Biochemist: How does a nanobody grip a helical surface where leucines and alanines lie among lysines, arginines and glutamates? It has to cover the greasy patches without stranding a charge. The target is prefoldin subunit 1 from Coccomyxa.

Target sequence: MEDREKQTFVELKNKMVNQSMQLKSMQQQVAVLARQGRRSALTVEELKGFPEDAKTYRTIGKAYFLAPRNEIISGLEQSQQSMVSNINDLNAKRAAVENSLKGVESELRELLTSSPALAQQLAAQEA

Starting nanobody: QVQLAESGGGLVQAGGSLRLSCAASGRTSGILIMGWFRQAPGKERDFVAGINVLNGGTYYADSVKGRFTITRDNYKNTLYLQMDSLKPEDTAVYYCKGFGFDPDGRSLPYVWGQGTLVTVSS

In silico complex, binder last:
């Protein structure tokens, strides 16, 4: 009985730590994608202000190649759509992990309330 | 995140009393267990006293039972350690510890304060 409660606590603690690290990673990924998407959107707005036949260049490796303005714009818009889709997928996954963490907290509160011996052990442990 | 800040340390003569405080700030609603630890120079950090935030249950190391009292003020989010009948052996840096859960999932489950020095002179 006591070992079962300790094992349950270990499982919940590990889940909480793991999911907290997942959330941090996802939040960082969304921030990166959002910044990249904003830069691309601003670049598209600037390019649309130029004539359609304006000389524009794209990079391949360290080289610059002449490319039509509309090809550059289309490539940037496709990349933006991909980034938006990735952000939406990440936000859905974040929401699911956040809900799971609320469940973990509820289980920890119930466990500590029902097990005075476990609560005493946790109070005495450093980590 | 949760931050813990200890205060109330100082120099006191043997037989005297001190009261330590630990102010908790930030997202404190997830704290489940709080406690005090101490570390004398050159020694490991030792448990002193703990409290279950949910039901008020308290726990003490044998070396401090009957001399120290742990309490918590829910409205101030402050943990206290009343230390009576102090001995030179109680000289240490006293740390406040919290165990709990950040609802946003951005923190690890354990948090420590910076410590407050207690010196008991003979």
């Amino acid at each position: 009985m006591e070992d079962r409660e300790k094992q349950t606590f270990v499982e919940l603690k590990n889940k909480m730590v793991n999911q907290s690290m997942q959330l941090k990673s996802m939040q960082q990924q969304v921030a990166v994608l959002a910044r990249q998407g904003r830069r691309s959107a601003l670049t598209v707005e600037e390019l649309k202000g130029f004539p359609e036949d304006a000389k524009t260049y794209r990079t391949i490796g360290k080289a610059y190649f002449l490319a039509p303005r509309n090809e550059i714009i289309s490539g940037l818009e496709q990349s933006q759509q991909s980034m938006v889709s990735n952000i939406n997928d990440l936000n859905a996954k974040r929401a699911a992990v956040e809900n799971s963490l609320k469940g973990v907290e509820s289980e920890l509160r119930e466990l500590l309330t029902s097990s005075p011996a476990l609560a005493q052990q946790l109070a005495a442990q450093e980590a | 995140q949760v931050q813990l800040a200890e205060s109330g340390g100082g120099l006191v003569q043997a037989g005297g009393s001190l009261r330590l405080s630990c102010a908790a700030s930030g997202r404190t609603s997830g704290i489940l267990i709080m406690g005090w630890f101490r570390q004398a120079p050159g020694k490991e950090r030792d448990f002193v006293a703990g409290i279950n935030v949910l039901n008020g249950g308290t726990y003490y190391a044998d070396s401090v039972k009957g001399r120290f009292t742990i309490t918590r003020d829910n409205y101030k989010n402050t943990l206290y350690l009343q230390m009576d009948s102090l001995k030179p052996e109680d000289t240490a840096v006293y740390y406040c510890k919290g165990f709990g859960f950040d609802p946003d999932g951005r923190s690890l489950p354990y948090v420590w304060g910076q410590g407050t020095l207690v010196t008991v002179s003979s």

Structural biologist: All the structures and outcomes here are computed, and none is measured. Numbering runs sequentially along each chain, with no antibody scheme. Initially, the binder's CDR3 reaches the target's Phe9, Met16 and Glu105, while CDR1, CDR2 and the framework cover the stretch from Arg109 to the tail.

Biochemist: What does L108F, in CDR3, do?

Structural biologist: It is predicted to bind more tightly. The binder's Leu108 has no steady contact, whereas the phenylalanine packs against the target's Phe9, Lys13, Met16 and Leu108. The larger ring plausibly reaches a mostly hydrophobic patch. In CDR2, Asn55 also gains a hydrogen bond to the backbone of the target's Thr113. This becomes the parent sequence.

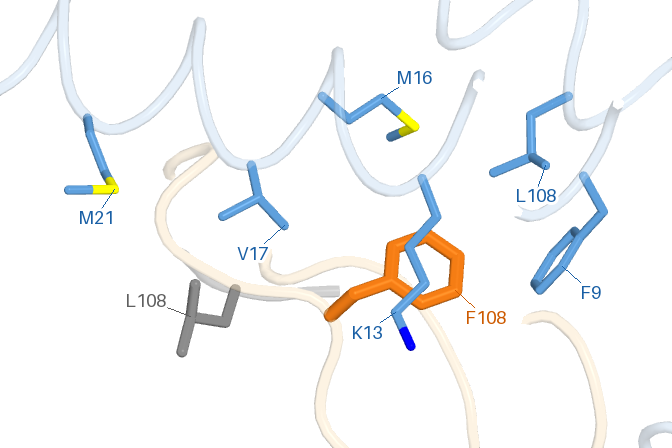
L108F near the target's Phe9, Lys13, Met16 and Leu108, with the old side chain gray, the new one orange and target residues blue. Each close-up shows one of several predicted models, with close polar atoms joined by dashes; the description keeps to bonds found in a majority of the models.

Biochemist: And Y110E, in the same loop?

Structural biologist: That mutation is predicted to be very harmful. Tyr110 rests on the target's Ala127, and with glutamate the complex has no reliable placement. Losing the ring may matter, as may bringing a negative charge near the target's Glu126.

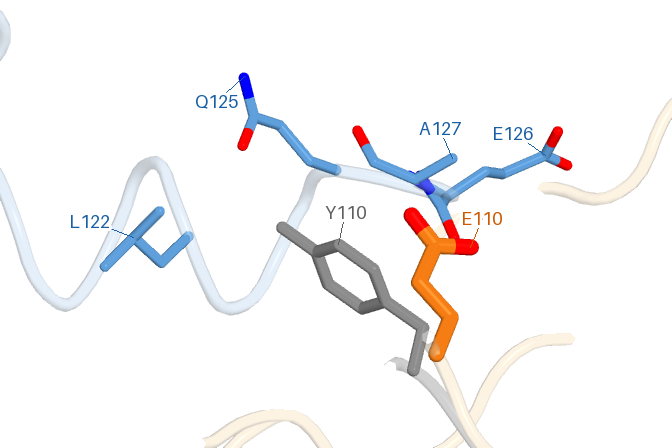
Y110E overlaid on the parent's pose, near the target's Glu126 and Ala127.

Biochemist: R106K keeps the charge in CDR3. How does it fare?

Structural biologist: It is predicted to bind more weakly. Arg106 lies near the like charge of the target's Lys24, and the lysine holds no lasting contact. The binder's Lys97 loses its hydrogen bond to the target's Leu122 backbone, and Phe108 leaves the target's Phe9 and Leu108. Arginine may help position the loop.

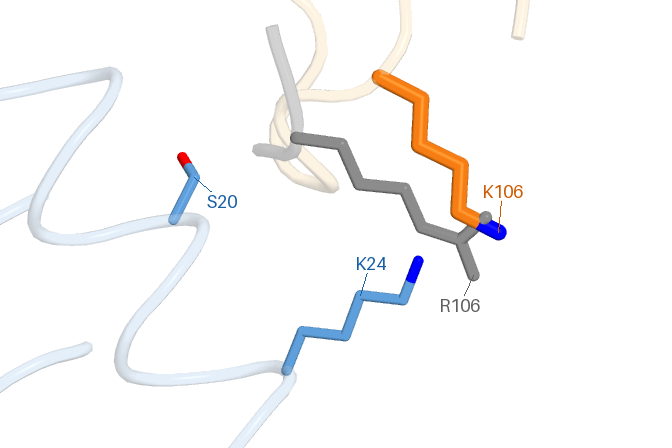
R106K beside the target's Ser20 and Lys24.

Biochemist: What about I33V/N55L/K97T/F101V, across all three CDRs?

Structural biologist: Predicted binding is far weaker, with no dependable pose. In the parent, Ile33 packs on the target's Ala119, Leu122 and Ala123, and Phe101 on Met16 and Glu105. Asn55 bonds to the Thr113 backbone, and Lys97 to that of Leu122 and Gln125. The mutations shrink two packing groups and disturb both polar anchors, so this step cannot apportion the blame.

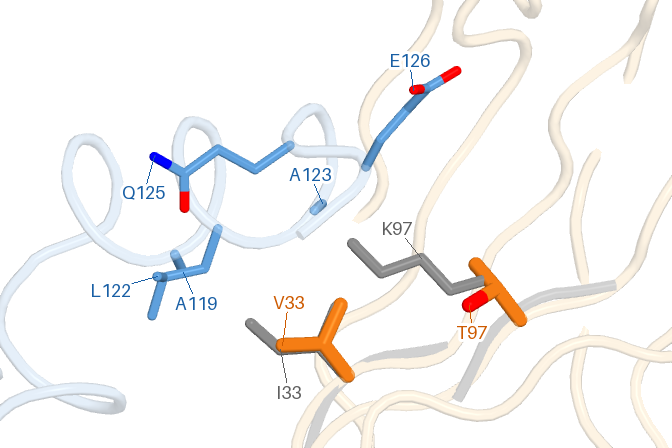
I33V and K97T overlaid on the parent's pose, near the target's Ala119, Leu122, Ala123 and Gln125.

Biochemist: And N52V/N55D/K97Y/F101R?

Structural biologist: This set is predicted to be severely harmful, again leaving the pose uncertain. Asn52, in CDR2, normally hydrogen-bonds to the backbone of the target's Leu112, which a valine side chain cannot do. Asn55 and Lys97 are replaced too, and a charge takes the place of the ring against the target's Met16. Any of these could contribute.

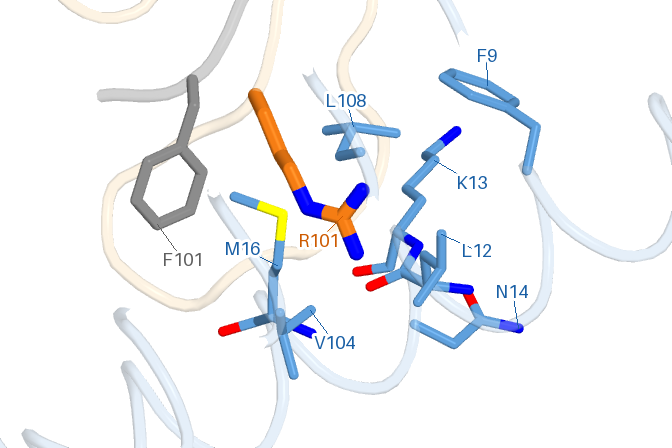
F101R overlaid on the parent's pose, near the target's Phe9, Lys13, Met16 and Leu108.

Biochemist: What happens with N55L alone?

Structural biologist: It is predicted to bind much more weakly, and no convincing pose remains. Leucine is close to asparagine in size but cannot make its hydrogen bond to the target's Thr113 backbone, which suggests that the amide matters. This mutation could by itself account for the outcome of the earlier set containing it.

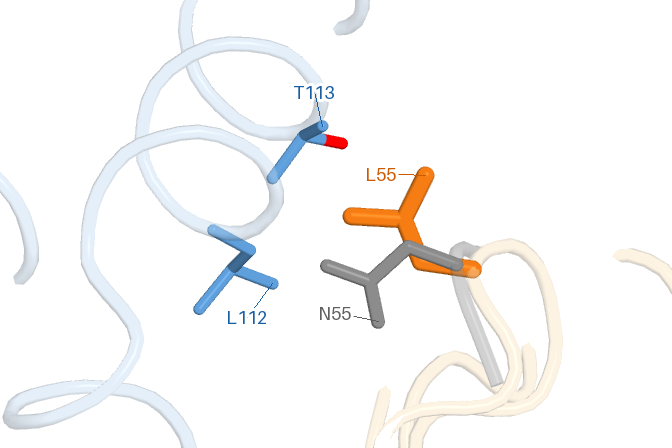
N55L overlaid on the parent's pose, beside the target's Leu112 and Thr113.

Biochemist: And its CDR2 neighbor, L54K?

Structural biologist: The prediction is that it does great harm. Leu54 packs against the target's Arg109, and the lysine variant has no well-defined placement. An arginine's hydrocarbon stem can accommodate a leucine, but its charged tip probably repels a lysine.

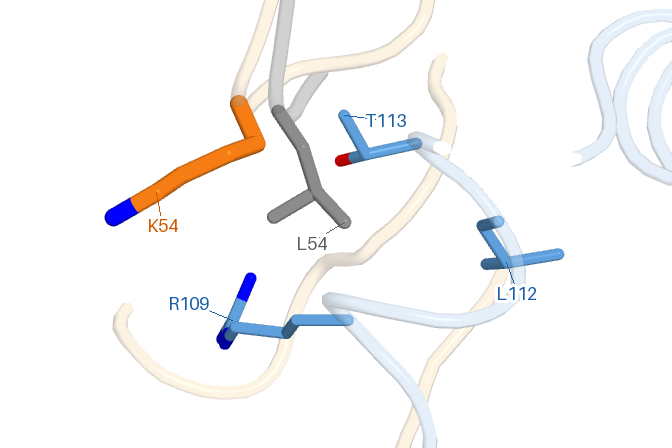
L54K near the target's Arg109, Leu112 and Thr113.

Biochemist: Back in CDR3, what comes of G105T?

Structural biologist: It is predicted to be helpful. Gly105 only grazes the target's Ser20, and threonine has no steady contact, so the effect looks indirect, perhaps through restricting the loop. The binder's Arg106 now packs on the target's Ser20 and Lys24, and Asn52 on Ala119, although Phe101 loses Glu105 and Phe108 loses Phe9. Thr105 joins the parent sequence.

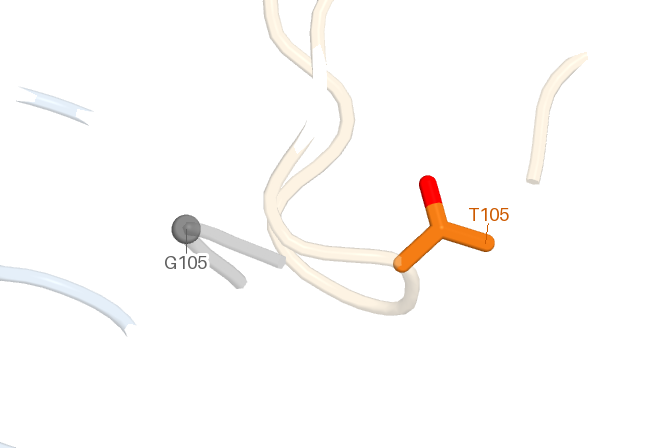
G105T with the earlier binder overlaid on the new pose, and no target residue close enough to draw.

Biochemist: What does G50W do in CDR2?

Structural biologist: It is predicted to bind far more weakly. Gly50 just brushes the target's Ala123, and tryptophan leaves no trustworthy pose. The binder's Ile33 and Phe47 already pack around that alanine, so there is probably no room for an indole.

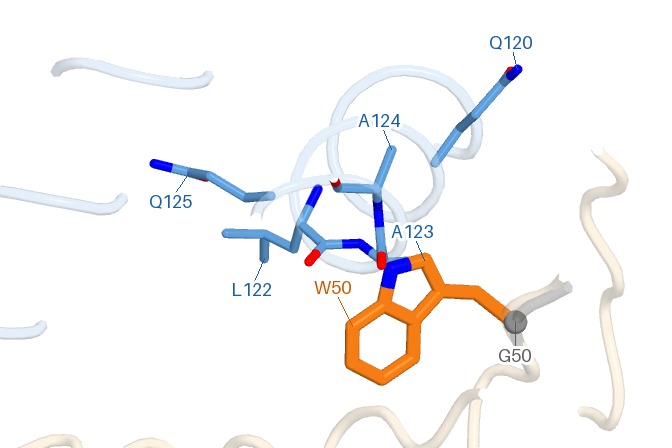
G50W overlaid on the parent's pose, near the target's Leu122, Ala123 and Ala124.

Biochemist: And S29Q/L32D/I33F/Y110N, mostly in CDR1?

Structural biologist: Predicted binding is about unchanged, but the pose is different. Position 29 trades a backbone hydrogen bond with the target's Arg109 for packing on Glu126. Position 32 leaves Arg109 and Leu112 to pack on Lys13 and Met16, forming a salt bridge with Lys13. Position 33 moves from the Ala119 patch to Val17 and Met21, and position 110 lets go of the tail. This says little about tolerance in the original pose, and the parent stays.

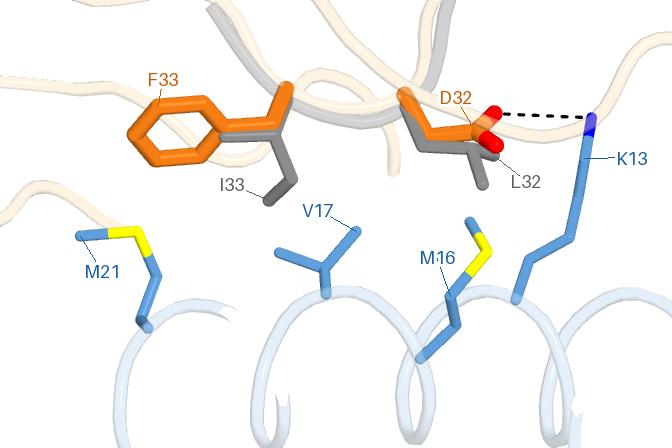
L32D and I33F by the target's Lys13, Met16, Val17 and Met21, with the earlier binder overlaid on the new pose.

Biochemist: How about S107Q, in CDR3?

Structural biologist: It is predicted to be harmless, with no gain worth keeping. Serine lightly touches the target's Val17, and the longer glutamine merely skims Val17 and Met21.

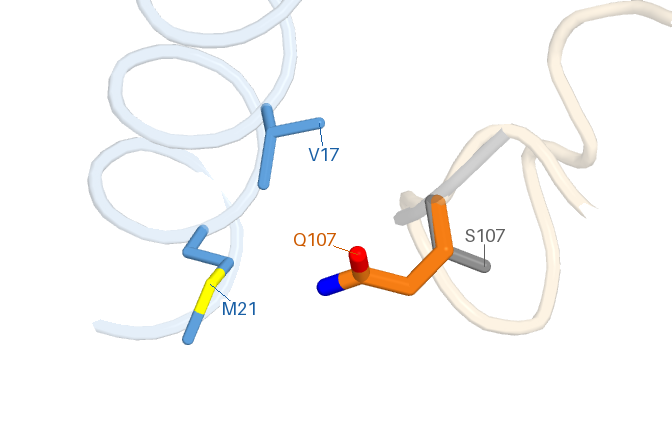
S107Q beside the target's Val17 and Met21.

Biochemist: And S29D, in CDR1?

Structural biologist: It is predicted to be neutral and is not kept. Both residues hydrogen-bond to the target's Arg109 through their backbone, which may be why the side chain matters little.

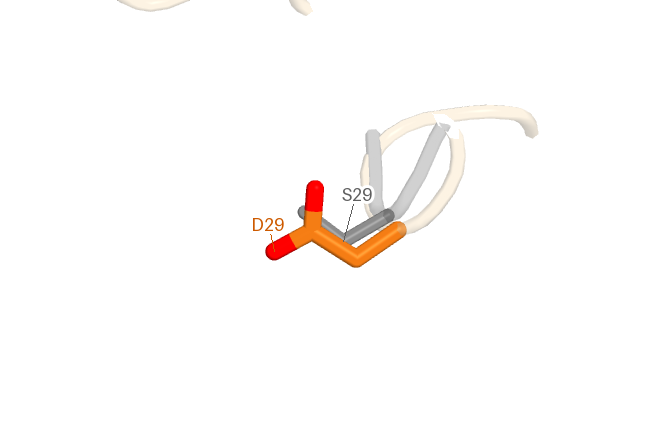
S29D, with no target residue close enough to draw.

Biochemist: What about I31L/S107Q/F108L/P109A?

Structural biologist: Together they are predicted to bind more tightly, and become the parent sequence. Position 31, in CDR1, and position 109, in CDR3, make no steady contact before or after. Gln107 now packs on the target's Val17 and hydrogen-bonds to Ser20. The restored leucine at 108 touches the target's Phe9 and Lys13, where the ring covered Lys13, Met16, Val17 and Leu108.

Elsewhere, the binder's Phe101 gains the target's Glu105 and Leu108, and Phe37 gains Gln125. Ser29 loses its bond to Arg109, Asn52 its packing on Ala119, and Leu54 its packing on Leu112. Removing proline may let CDR3 settle differently, but no single mutation earns the credit, and S107Q alone was neutral.

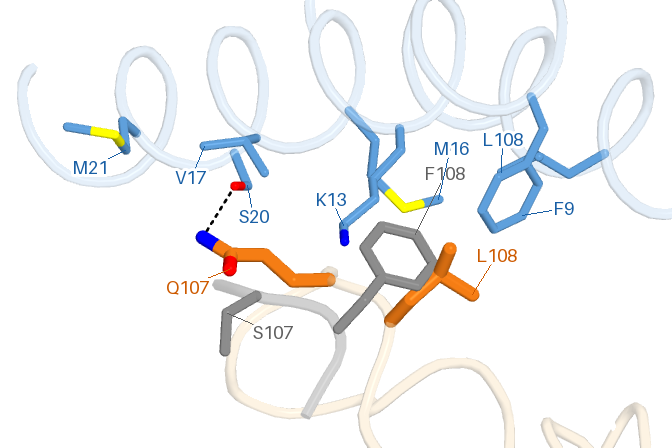
F108L and S107Q near the target's Phe9, Lys13, Val17 and Ser20.

Biochemist: What does S29D do on this parent?

Structural biologist: Predicted binding stays much the same. Ser29 now hardly reaches the target's Arg109, and aspartate restores the backbone hydrogen bond, while Lys97 gains one to the target's Ala123 backbone. The extra bonds bring no clear benefit, so serine stays.

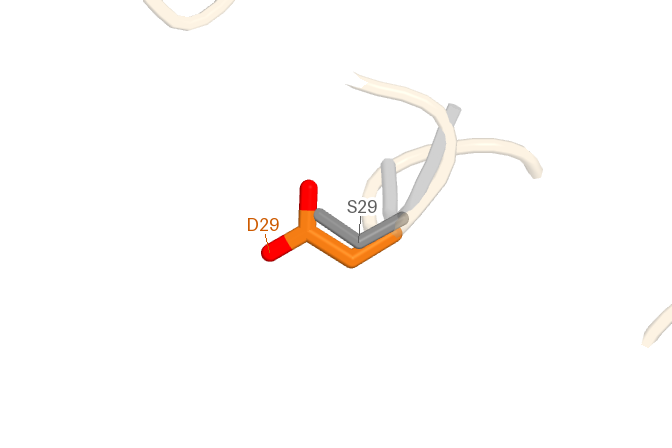
S29D on this parent, with no target residue near enough to show.

Biochemist: And F101M, in CDR3?

Structural biologist: It is predicted to be harmless, though no better. Methionine packs on the same target residues as phenylalanine: Met16, Glu105, Leu108 and Arg109. The binder's Leu108 also gains the target's Met16 and Leu108. A sizable hydrophobic side chain seems sufficient, and the parent keeps Phe101.

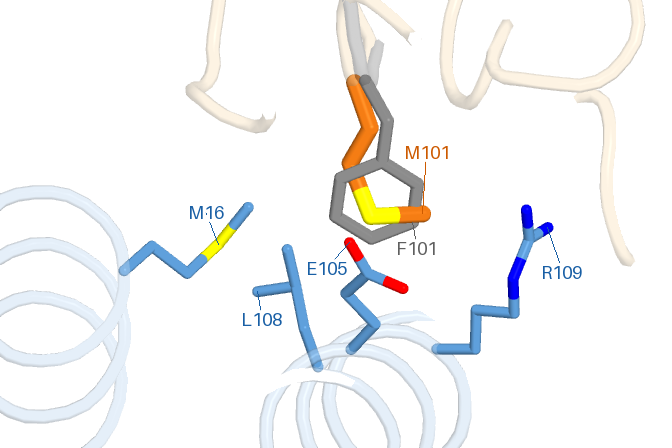
F101M among the target's Met16, Glu105, Leu108 and Arg109.

Biochemist: Which design comes out best overall?

Structural biologist: The one carrying I31L/G105T/S107Q/P109A, with position 108 back at leucine. It is predicted to bind far more tightly than the start, with a confidently modelled interface.

Final sequence: QVQLAESGGGLVQAGGSLRLSCAASGRTSGLLIMGWFRQAPGKERDFVAGINVLNGGTYYADSVKGRFTITRDNYKNTLYLQMDSLKPEDTAVYYCKGFGFDPDTRQLAYVWGQGTLVTVSS

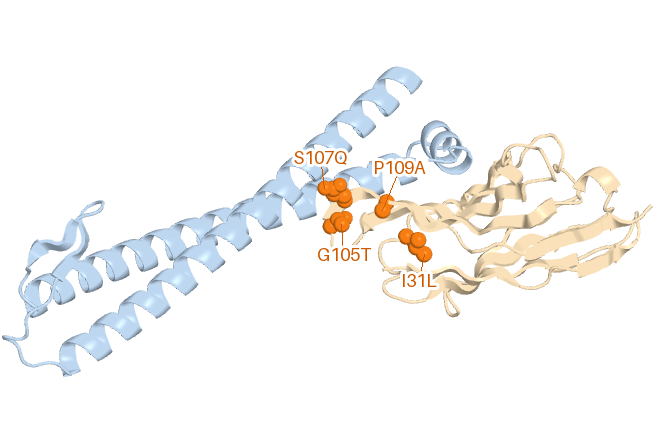
The final complex, with the target pale blue, the binder pale orange and side chains that differ from the start as orange spheres.

Biochemist: So what does this target want from a binder?

Structural biologist: The predictions favor hydrophobic packing held in register by hydrogen bonds to the target's backbone. The binder's Leu32 and Leu54 cover Arg109, Ile33 and Tyr59 lie around Ala119, and framework Phe37, Phe47 and Trp112 join Tyr110 along the target's end, where Arg45 pairs with Glu126. Asn52, Asn55 and Lys97 supply the backbone bonds, with the clearest evidence for Asn55.

In CDR3, they favor phenylalanine or methionine at 101, threonine over glycine at 105, and a hydrophobic residue at 108 whose best size seems to depend on its neighbors. Gln107 bonds to the target's Ser20, and Arg106 ends up in salt bridges with the target's Glu98 and Glu105. They disfavor bulk at 50, lysine at 54 or 106, leucine at 55 and glutamate at 110.